Scientist: Let's start with the target, a Rieske domain-containing protein from Bacteroidota. Rieske domains typically carry an iron-sulfur cluster.
Target sequence: MILSKEYNWHWLAKSKEEIDFGKYDIIQIGIAEKIICLAKFKDGLYAYQALCPHAGAKMVMGYIDAQGNAVCPLHRFKFALKNGYNVTGEGYNMKIYPIQINDEGVFVGFRG
The binder is a 77-residue miniprotein.
Starting design: MITLRARLTPDGLFELRYPNPGRPGEEIEISIALRDLPEEARARAGELRVPVPDDATNAEIMAAFRAAVDEYERRLQ

Co-folded model of the target and the binder:
């Protein structure tokens, strides 16, 4: 039997349009004693672990490719922003965090 | 007007911390990567001053931070 866990939601911005992602569409955010990446791809916003699951390279130093994958700067492993799966087949998955956007703002969720 | 301070880490990130306006008692940290920073400049990194209005919104803080980082990058060779 698996018990559901509630997410603890943390406000990031009033709207996704207020977030300045800069040239590479990725920033790093420290919040709730976690460090995450926040990335823009097309009209979507995605949150994921700050360190590459392979070798711990900082994902904020990588890029987002045209297919919506976060690309590790060290060995160019690719992880789908949508679900964190390793699309290049190396067997490492990237942890993603849920984003919610409503009239009160943009929020990231962490399991409590 | 207040002046926020961003610190350049050895990893090549400017980090800026400020109180989260959307969750009292919580701090938020925004980090901007400098990808073309020479190793020697990284080792001599200091603080970057980010002046903002006393009532700056989160968007205004992020924009001021980005602008300050861009200015810093322009002054490097």
């Amino acid at each position: 039997m698996i018990l559901s866990k509630e997410y603890n939601w943390h406000w990031l911005a009033k709207s996704k349009e207020e977030i300045d992602f800069g040239k590479y569409d990725i920033i790093q955010i420290g919040i709730a004693e976690k460090i995450i990446c926040l990335a823009k791809f097309k009209d979507g916003l995605y949150a994921y672990q700050a360190l590459c699951p392979h070798a711990g390279a900082k994902m904020v130093m990588g890029y987002i490719d045209a297919q919506g994958n976060a690309v590790c700067p060290l060995h160019r492993f690719k992880f789908a922003l949508k679900n964190g799966y390793n699309v290049t087949g190396e067997g490492y998955n990237m942890k993603i965090y849920p984003i919610q956007i409503n009239d009160e703002g943009v929020f990231v969720g962490f399991r409590g | 007007m207040i002046t926020l301070r961003a610190r350049l880490t050895p990893d090549g990130l400017f980090e800026l911390r400020y109180p989260n306006p959307g969750r009292p008692g919580e701090e938020i940290e925004i980090s901007i990567a400098l990808r073309d920073l020479p190793e020697e400049a990284r080792a001599r990194a200091g603080e970057l001053r980010v002046p903002v209005p006393d009532d700056a919104t989160n968007a205004e803080i992020m924009a001021a931070f980005r602008a300050a980082v861009d200015e810093y990058e322009r002054r490097l060779q």
How does it sit?

Colleague: The binder's third strand runs along the target's I27–I31 strand. E29 and S31 pair backbone to backbone with target G30 and Q28, while I28 and I30 pack on target I29. Just before that strand, the side chains of N20 and R23 reach the target's W9–W11 stretch. The binder's second helix covers another patch: N58 meets W11 and L12, A59 meets E18, M62 meets I19, and R66 forms a salt bridge with D20. At the edge, D11 pairs with K58, and A33 and R35 reach V60 and M61. All of this, binding included, is inferred from predicted structures; nothing has been measured.

Scientist: So that design is the baseline. The first candidate is L13→H + I30→V + M62→K, which touches two strands and the second helix. What happens?

Colleague: It is far less likely to bind, by the model, so the baseline stays. L13 packs on target K58, I30 on I29 and M62 on I19, but the candidate has no reliable placement from which to read new contacts. Lysine probably suits the greasy I19 surface less well than methionine, though three swaps together can't be separated.

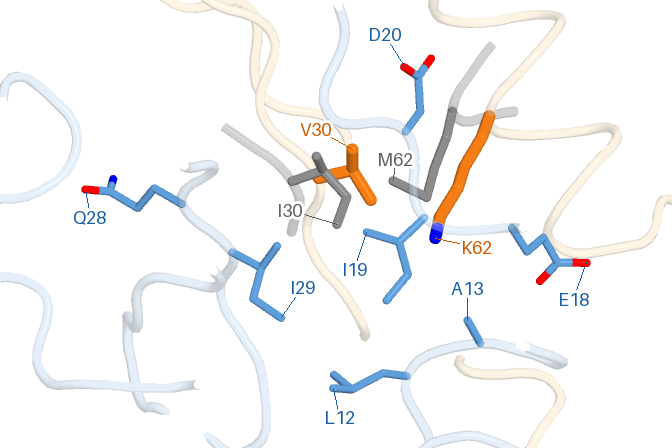
M62→K and I30→V in close-up, with the old side chains gray, the new ones orange and target residues L12, A13, E18, I19, D20, Q28 and I29 blue. Dashes in these pictures mark polar contacts in a single prediction; the text follows the consensus of the predictions, so the two can differ.

Scientist: Next, a single swap in the loop after the third strand: D36→S. Does it matter, given that D36 has no steady contact with the target?

Colleague: The candidate is predicted to bind far worse, and we keep the baseline. S36 doesn't touch the target steadily either. Elsewhere, the side chains of N20 and R23 lose their hydrogen bonds to the backbone of target W11 and W9, while R66 gains packing on G22 and Y24. Those shifts don't really explain so large a drop.

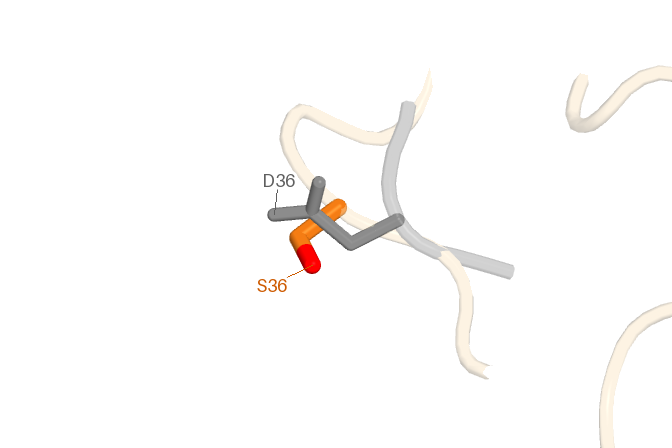
D36→S in close-up, with no target residue near enough to be drawn.

Scientist: Then N20→L + E26→Q + E29→Q, which removes polar or charged groups from the loop and the third strand. How does that fare?

Colleague: It's a far poorer predicted binder, so the baseline is unchanged. N20 bonds to the backbone of target W11, E26 bonds to H10 and packs on H10 and I31, and E29 pairs with G30 through its backbone. The new pose is too uncertain to show which of these survive. Leucine can't replace asparagine's side-chain hydrogen bond, which may contribute, but the swaps come as a set.

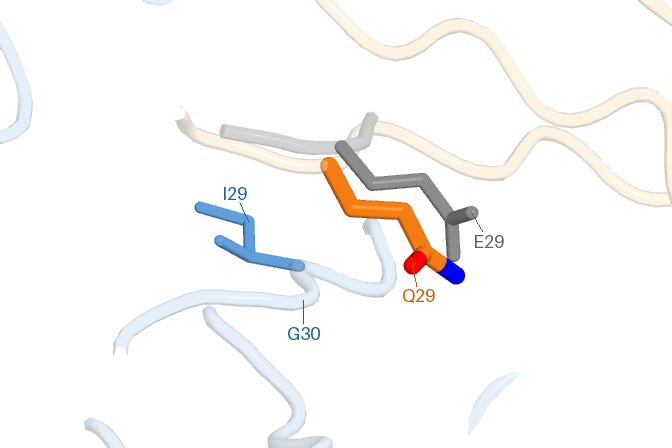
E29→Q in close-up, with the variant laid onto the earlier design's pose and target residues I29 and G30 drawn.

Scientist: Now L13→I + E26→S + R35→K. Two of those look conservative. What does the model say?

Colleague: Binding is far less likely, by the model, and the baseline holds. R35 packs on target Y24 and M61, and its side chain bonds to the backbone of V60, M61 and G62. Lysine keeps the charge but has fewer hydrogen-bonding groups, so it may not replace all of that. E26→S also shortens the residue that reaches H10. With no dependable pose, the blame can't be divided.

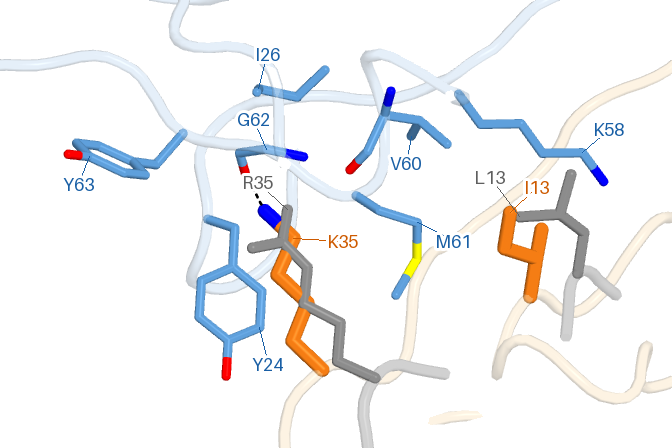
R35→K and L13→I in close-up, with target residues Y24, I26, K58, V60, M61, G62 and Y63 drawn.

Scientist: On the second helix, what about N58→R by itself?

Colleague: This candidate is predicted to bind far worse, so we stay with the baseline. N58 packs on target W11, and its side chain bonds to the backbone of L12. Arginine is much longer and charged, so it probably doesn't fit the place asparagine fills. This is a lone swap, so the drop belongs to it, even though the new contacts can't be read.

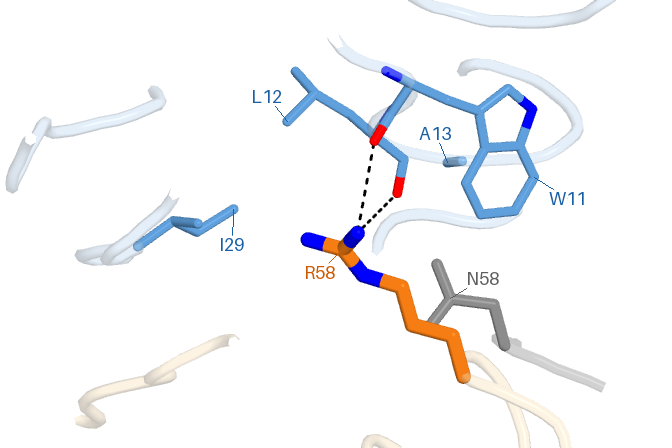
N58→R in close-up, with target residues W11, L12, A13 and I29 drawn.

Scientist: Back to the third strand, with E26→Q + E29→M. Is that pair any different?

Colleague: It's about as likely to bind as the baseline, by the model, so it isn't carried forward. Q26 still bonds to target H10 and packs on I31. M29 keeps the backbone pairing with G30 and adds packing on I35. That pairing doesn't depend on the side chain, which probably helps position 29 tolerate methionine. It also makes E26→Q an unlikely sole culprit in the earlier N20→L set.

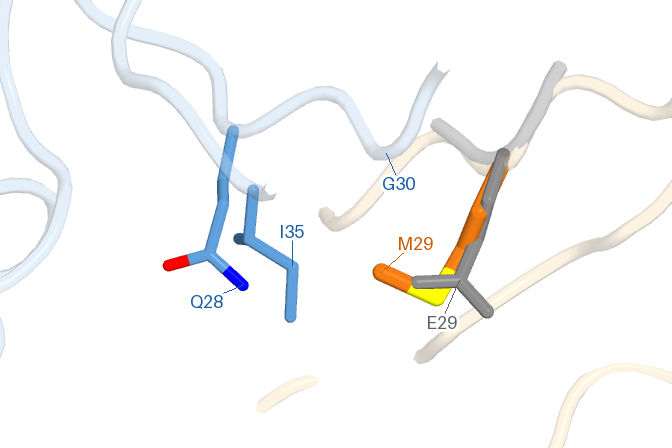
E29→M in close-up, with target residues Q28, G30 and I35 drawn.

Scientist: Next is D11→E + I28→V + A59→F: one acid for another, a trimmed strand residue and a large aromatic on the helix.

Colleague: That makes a far poorer predicted binder, and the baseline stays. E11 keeps the salt bridge with target K58. V28 makes only light contact where I28 packs on I29 and I31, and F59 moves from E18 to I19. R66 also loses its hydrogen bond to the backbone of D20. The bulk of F59 may disturb the helix's fit, but the smaller V28 could matter too.

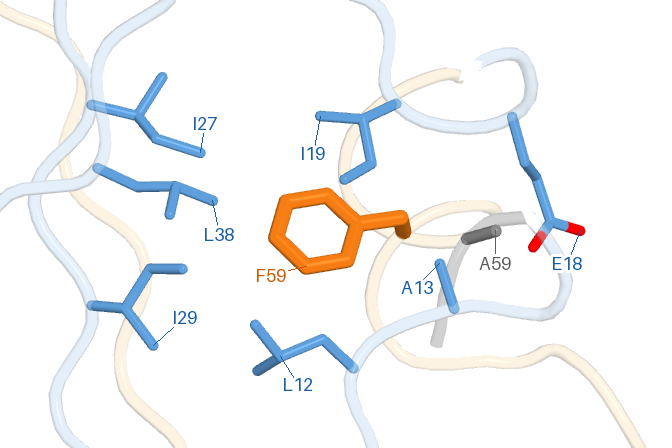
A59→F in close-up, with the old binder laid onto the new pose and target residues L12, A13, E18, I19, I27, I29 and L38 drawn.

Scientist: How about larger side chains at three places: G22→M + E26→Y + A33→M?

Colleague: The model makes this one far less likely to bind, so there's no change of baseline. G22 only grazes target W11, E26 bonds to H10, and A33 packs on V60 and M61. The candidate's placement can't be trusted, so its contacts tell us nothing. Added bulk is a plausible problem, but this set doesn't show where.

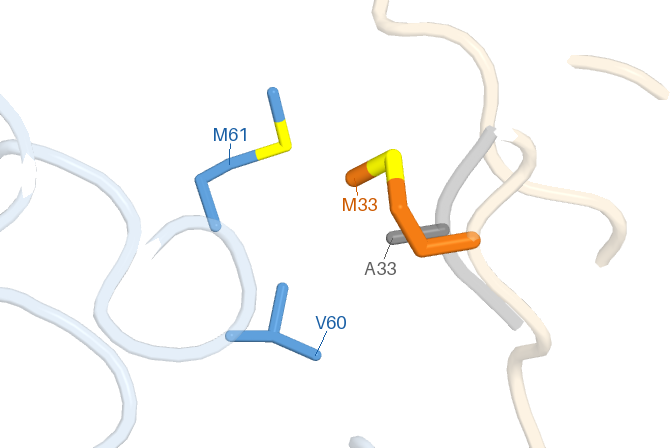
A33→M in close-up, with target residues V60 and M61 drawn.

Scientist: Then I30→E alone, in the middle of the third strand?

Colleague: Predicted binding is far worse, and the baseline remains. I30 packs on target I29, one greasy side chain against another. Glutamate brings a negative charge there, which is the likely reason for the loss, although no reliable pose shows where E30 goes.

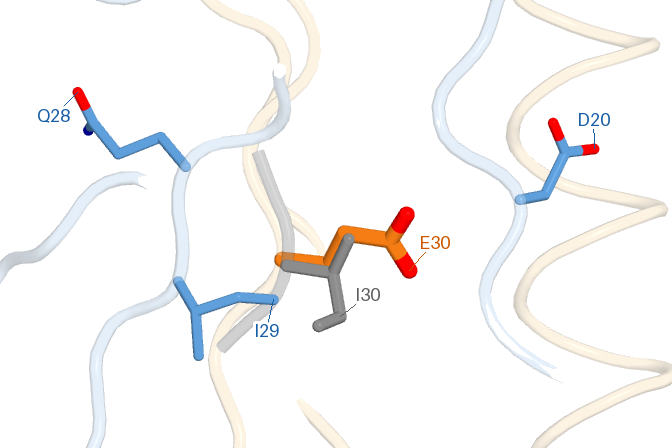
I30→E in close-up, with target residues D20, Q28 and I29 drawn.

Scientist: And M62→W, again alone, on the helix face that meets I19?

Colleague: This is a better predicted binder than the baseline, and it becomes the new one. M62 packs only on target I19, whereas W62 packs on I19, D20 and I27. The wide aromatic ring probably covers more of that greasy patch. The gain comes despite I28 losing its packing on I29 and I31.

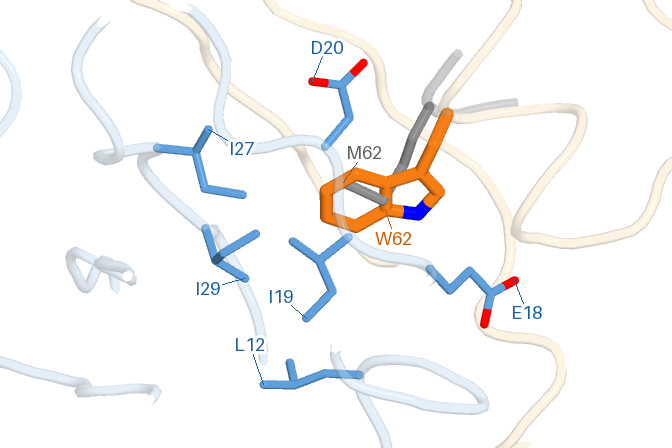
M62→W in close-up, with target residues L12, E18, I19, D20, I27 and I29 drawn.

Scientist: Working from the W62 baseline, the next candidate is R66→I + D70→A, further along the same helix. It gives up a salt bridge. Is that costly?

Colleague: Apparently not: it's predicted to bind better, and both swaps join the baseline. R66 has its salt bridge with target D20, while I66 packs on F21, Y24 and I27. A70 lightly touches K23 and Y24, where D70 has no steady contact. Greasy contact probably repays the lost charge pair, though the two swaps aren't tested apart. The N20 and R23 bonds to the W11 and W9 backbone also disappear.

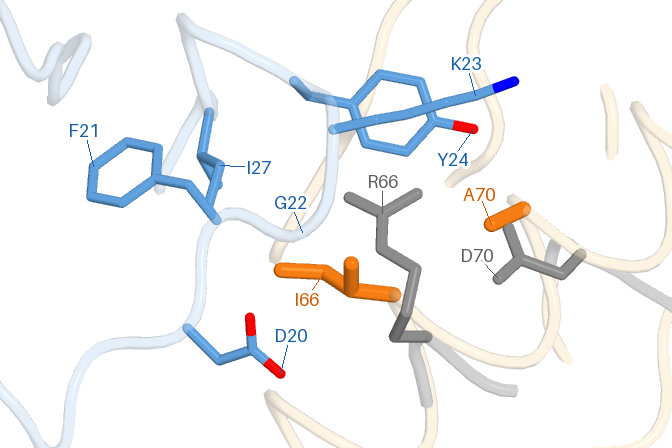
R66→I and D70→A in close-up, with target residues D20, F21, G22, K23, Y24 and I27 drawn.

Scientist: With I66 and A70 in place, what does I32→V + E73→I do?

Colleague: The prediction barely moves, so the baseline stays. V32 still packs on target Y24, as I32 does. E73 has a salt bridge with K23 and a hydrogen bond to Y24; I73 only brushes both. The model seems not to depend heavily on that charge pair, at least in this combination.

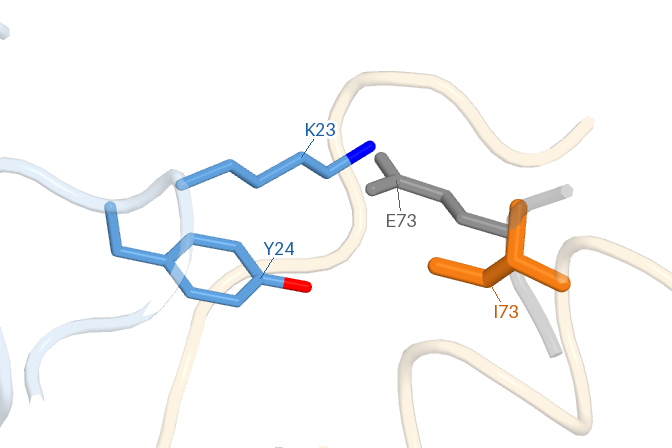
E73→I in close-up, with target residues K23 and Y24 drawn.

Scientist: What about putting an acid back at the new alanine, A70→E?

Colleague: It's roughly level with the baseline, by the model, and isn't kept. E70 packs on target K23 and Y24, and its side chain bonds to the backbone of K23. That is more contact than A70 makes, yet no predicted gain follows, and the contacts don't say why.

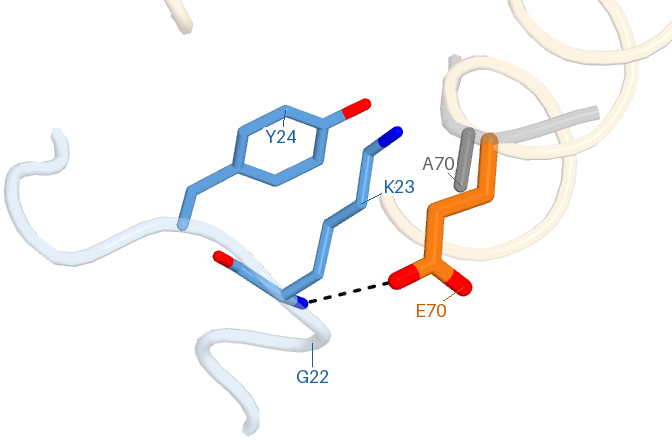
A70→E in close-up, with target residues G22, K23 and Y24 drawn.

Scientist: Now I30→E + A33→M + I66→M, two on the strand and one on the helix.

Colleague: Binding is far less likely, by the model, and the baseline stands. I30 now packs on target I27, A33 on V60 and M61, and I66 on F21, Y24 and I27. The candidate's pose is unreliable. I30→E also fails alone on the starting design, so a charge on this greasy strand is a reasonable suspect, but the other two aren't cleared.

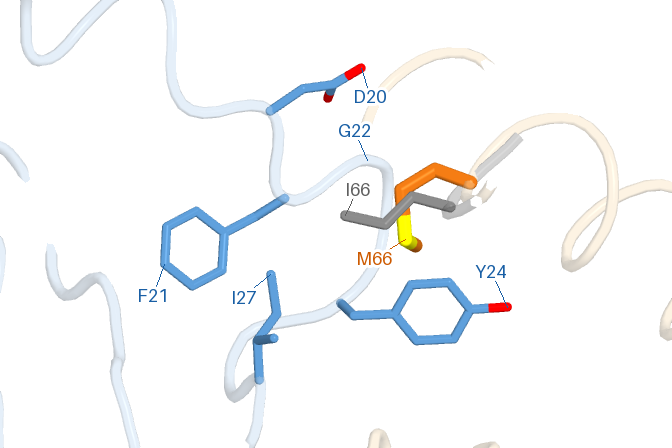
I66→M in close-up, with the variant laid onto the earlier design's pose and target residues D20, F21, G22, Y24 and I27 drawn.

Scientist: Next, E26→Y + I28→L + E29→D, all on the third strand.

Colleague: This is a far poorer predicted binder, so nothing is carried forward. D29 keeps the backbone pairing with target G30, and L28 packs on I29 more firmly than I28 does. Y26, however, has no steady contact, and W62 loses L38. Keeping the strand pairing evidently isn't enough; which swap does the damage is unclear.

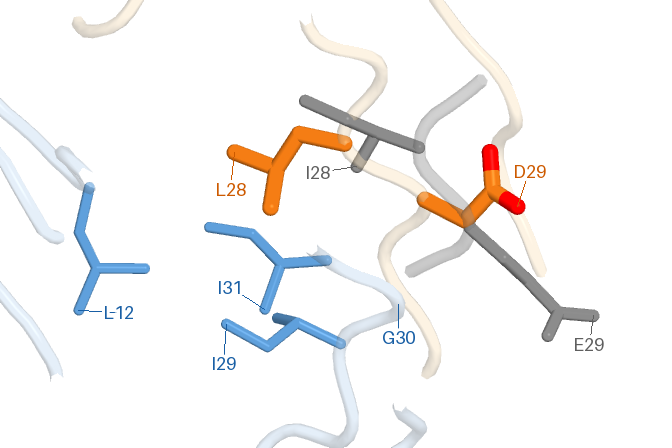
E29→D and I28→L in close-up, with target residues L12, I29, G30 and I31 drawn.

Scientist: Then A33→M by itself?

Colleague: It's predicted to bind far worse, and the baseline is kept. M33 still packs on target M61 but loses V60, while L13 loses M61 and I66 loses F21. Methionine is probably too large for this spot. Here the swap stands alone, so the drop is its own.

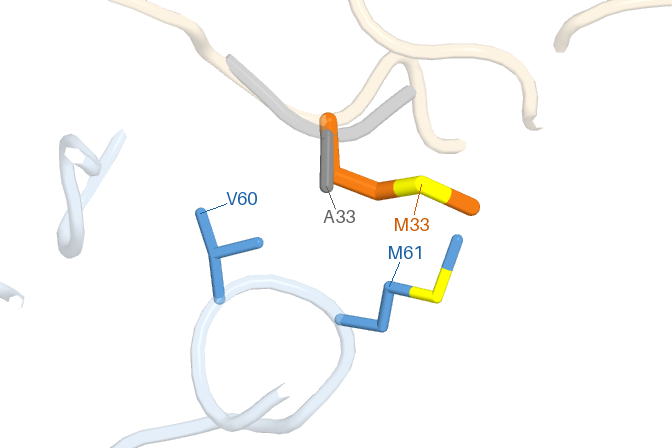
A33→M in close-up, with target residues V60 and M61 drawn.

Scientist: And N20→R + D36→S + I66→A? That revisits D36 and trims I66.

Colleague: The candidate is more likely to bind, by the model, and becomes the baseline. A66 keeps target F21 but gives up Y24 and I27; meanwhile I32 picks up I27 and R35 picks up Y24. Neighbours may be making up for the smaller side chain. R20 lightly touches I31, and S36 still has no steady contact. The gain belongs to the set, and D36→S, so harmful alone on the starting design, is evidently tolerated here.

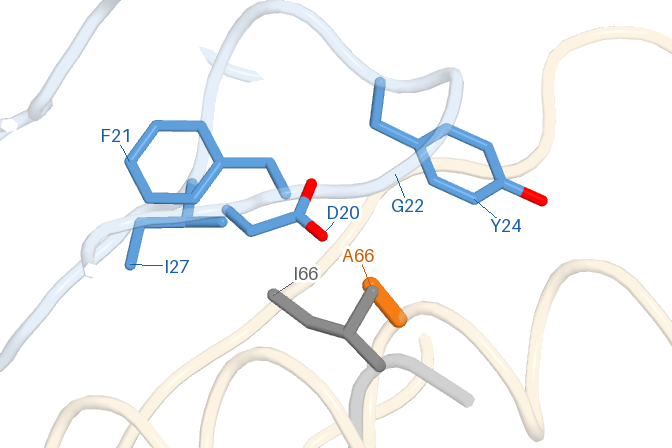
I66→A in close-up, with target residues D20, F21, G22, Y24 and I27 drawn.

Scientist: So where does that leave us?

Colleague: That last candidate is the overall best, and by the model it is far more likely to bind than the starting design. It carries N20→R, D36→S, M62→W, R66→A and D70→A.
Final design: MITLRARLTPDGLFELRYPRPGRPGEEIEISIALRSLPEEARARAGELRVPVPDDATNAEIWAAFAAAVAEYERRLQ

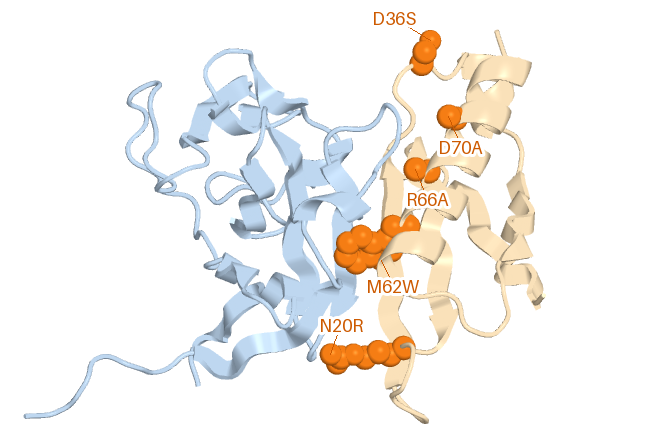
The whole final complex, with the target pale blue, the binder pale orange and the side chains that differ from the start shown as orange spheres.

Scientist: What does this target want from a binder, then?

Colleague: The predictions favor a strand paired with target Q28 and G30, plus a helix over the greasy patch beside it. W62 is the clearest lesson: a broad aromatic there meets L12, I19, F21, I27, I29 and L38 in the final design. On the strand, position 30 should stay greasy, since glutamate fails alone, and position 33 should stay small, since methionine does too. Position 29 pairs through its backbone and accepts methionine alongside E26→Q, but that isn't a license for any side chain.

Position 58 favors asparagine, which holds the L12 backbone, over arginine. Near F21 and Y24, small or greasy residues at 66 and 70 do well in combination, though glutamate at 70 is about equal. Keeping R35 and an acid at 11 for K58 looks sensible, but neither is tested alone. The things to avoid are charge against the I27–I29 strand and extra bulk against V60 and M61. D36 remains a caution: its effect depends on the rest of the design, and the contacts don't tell us why.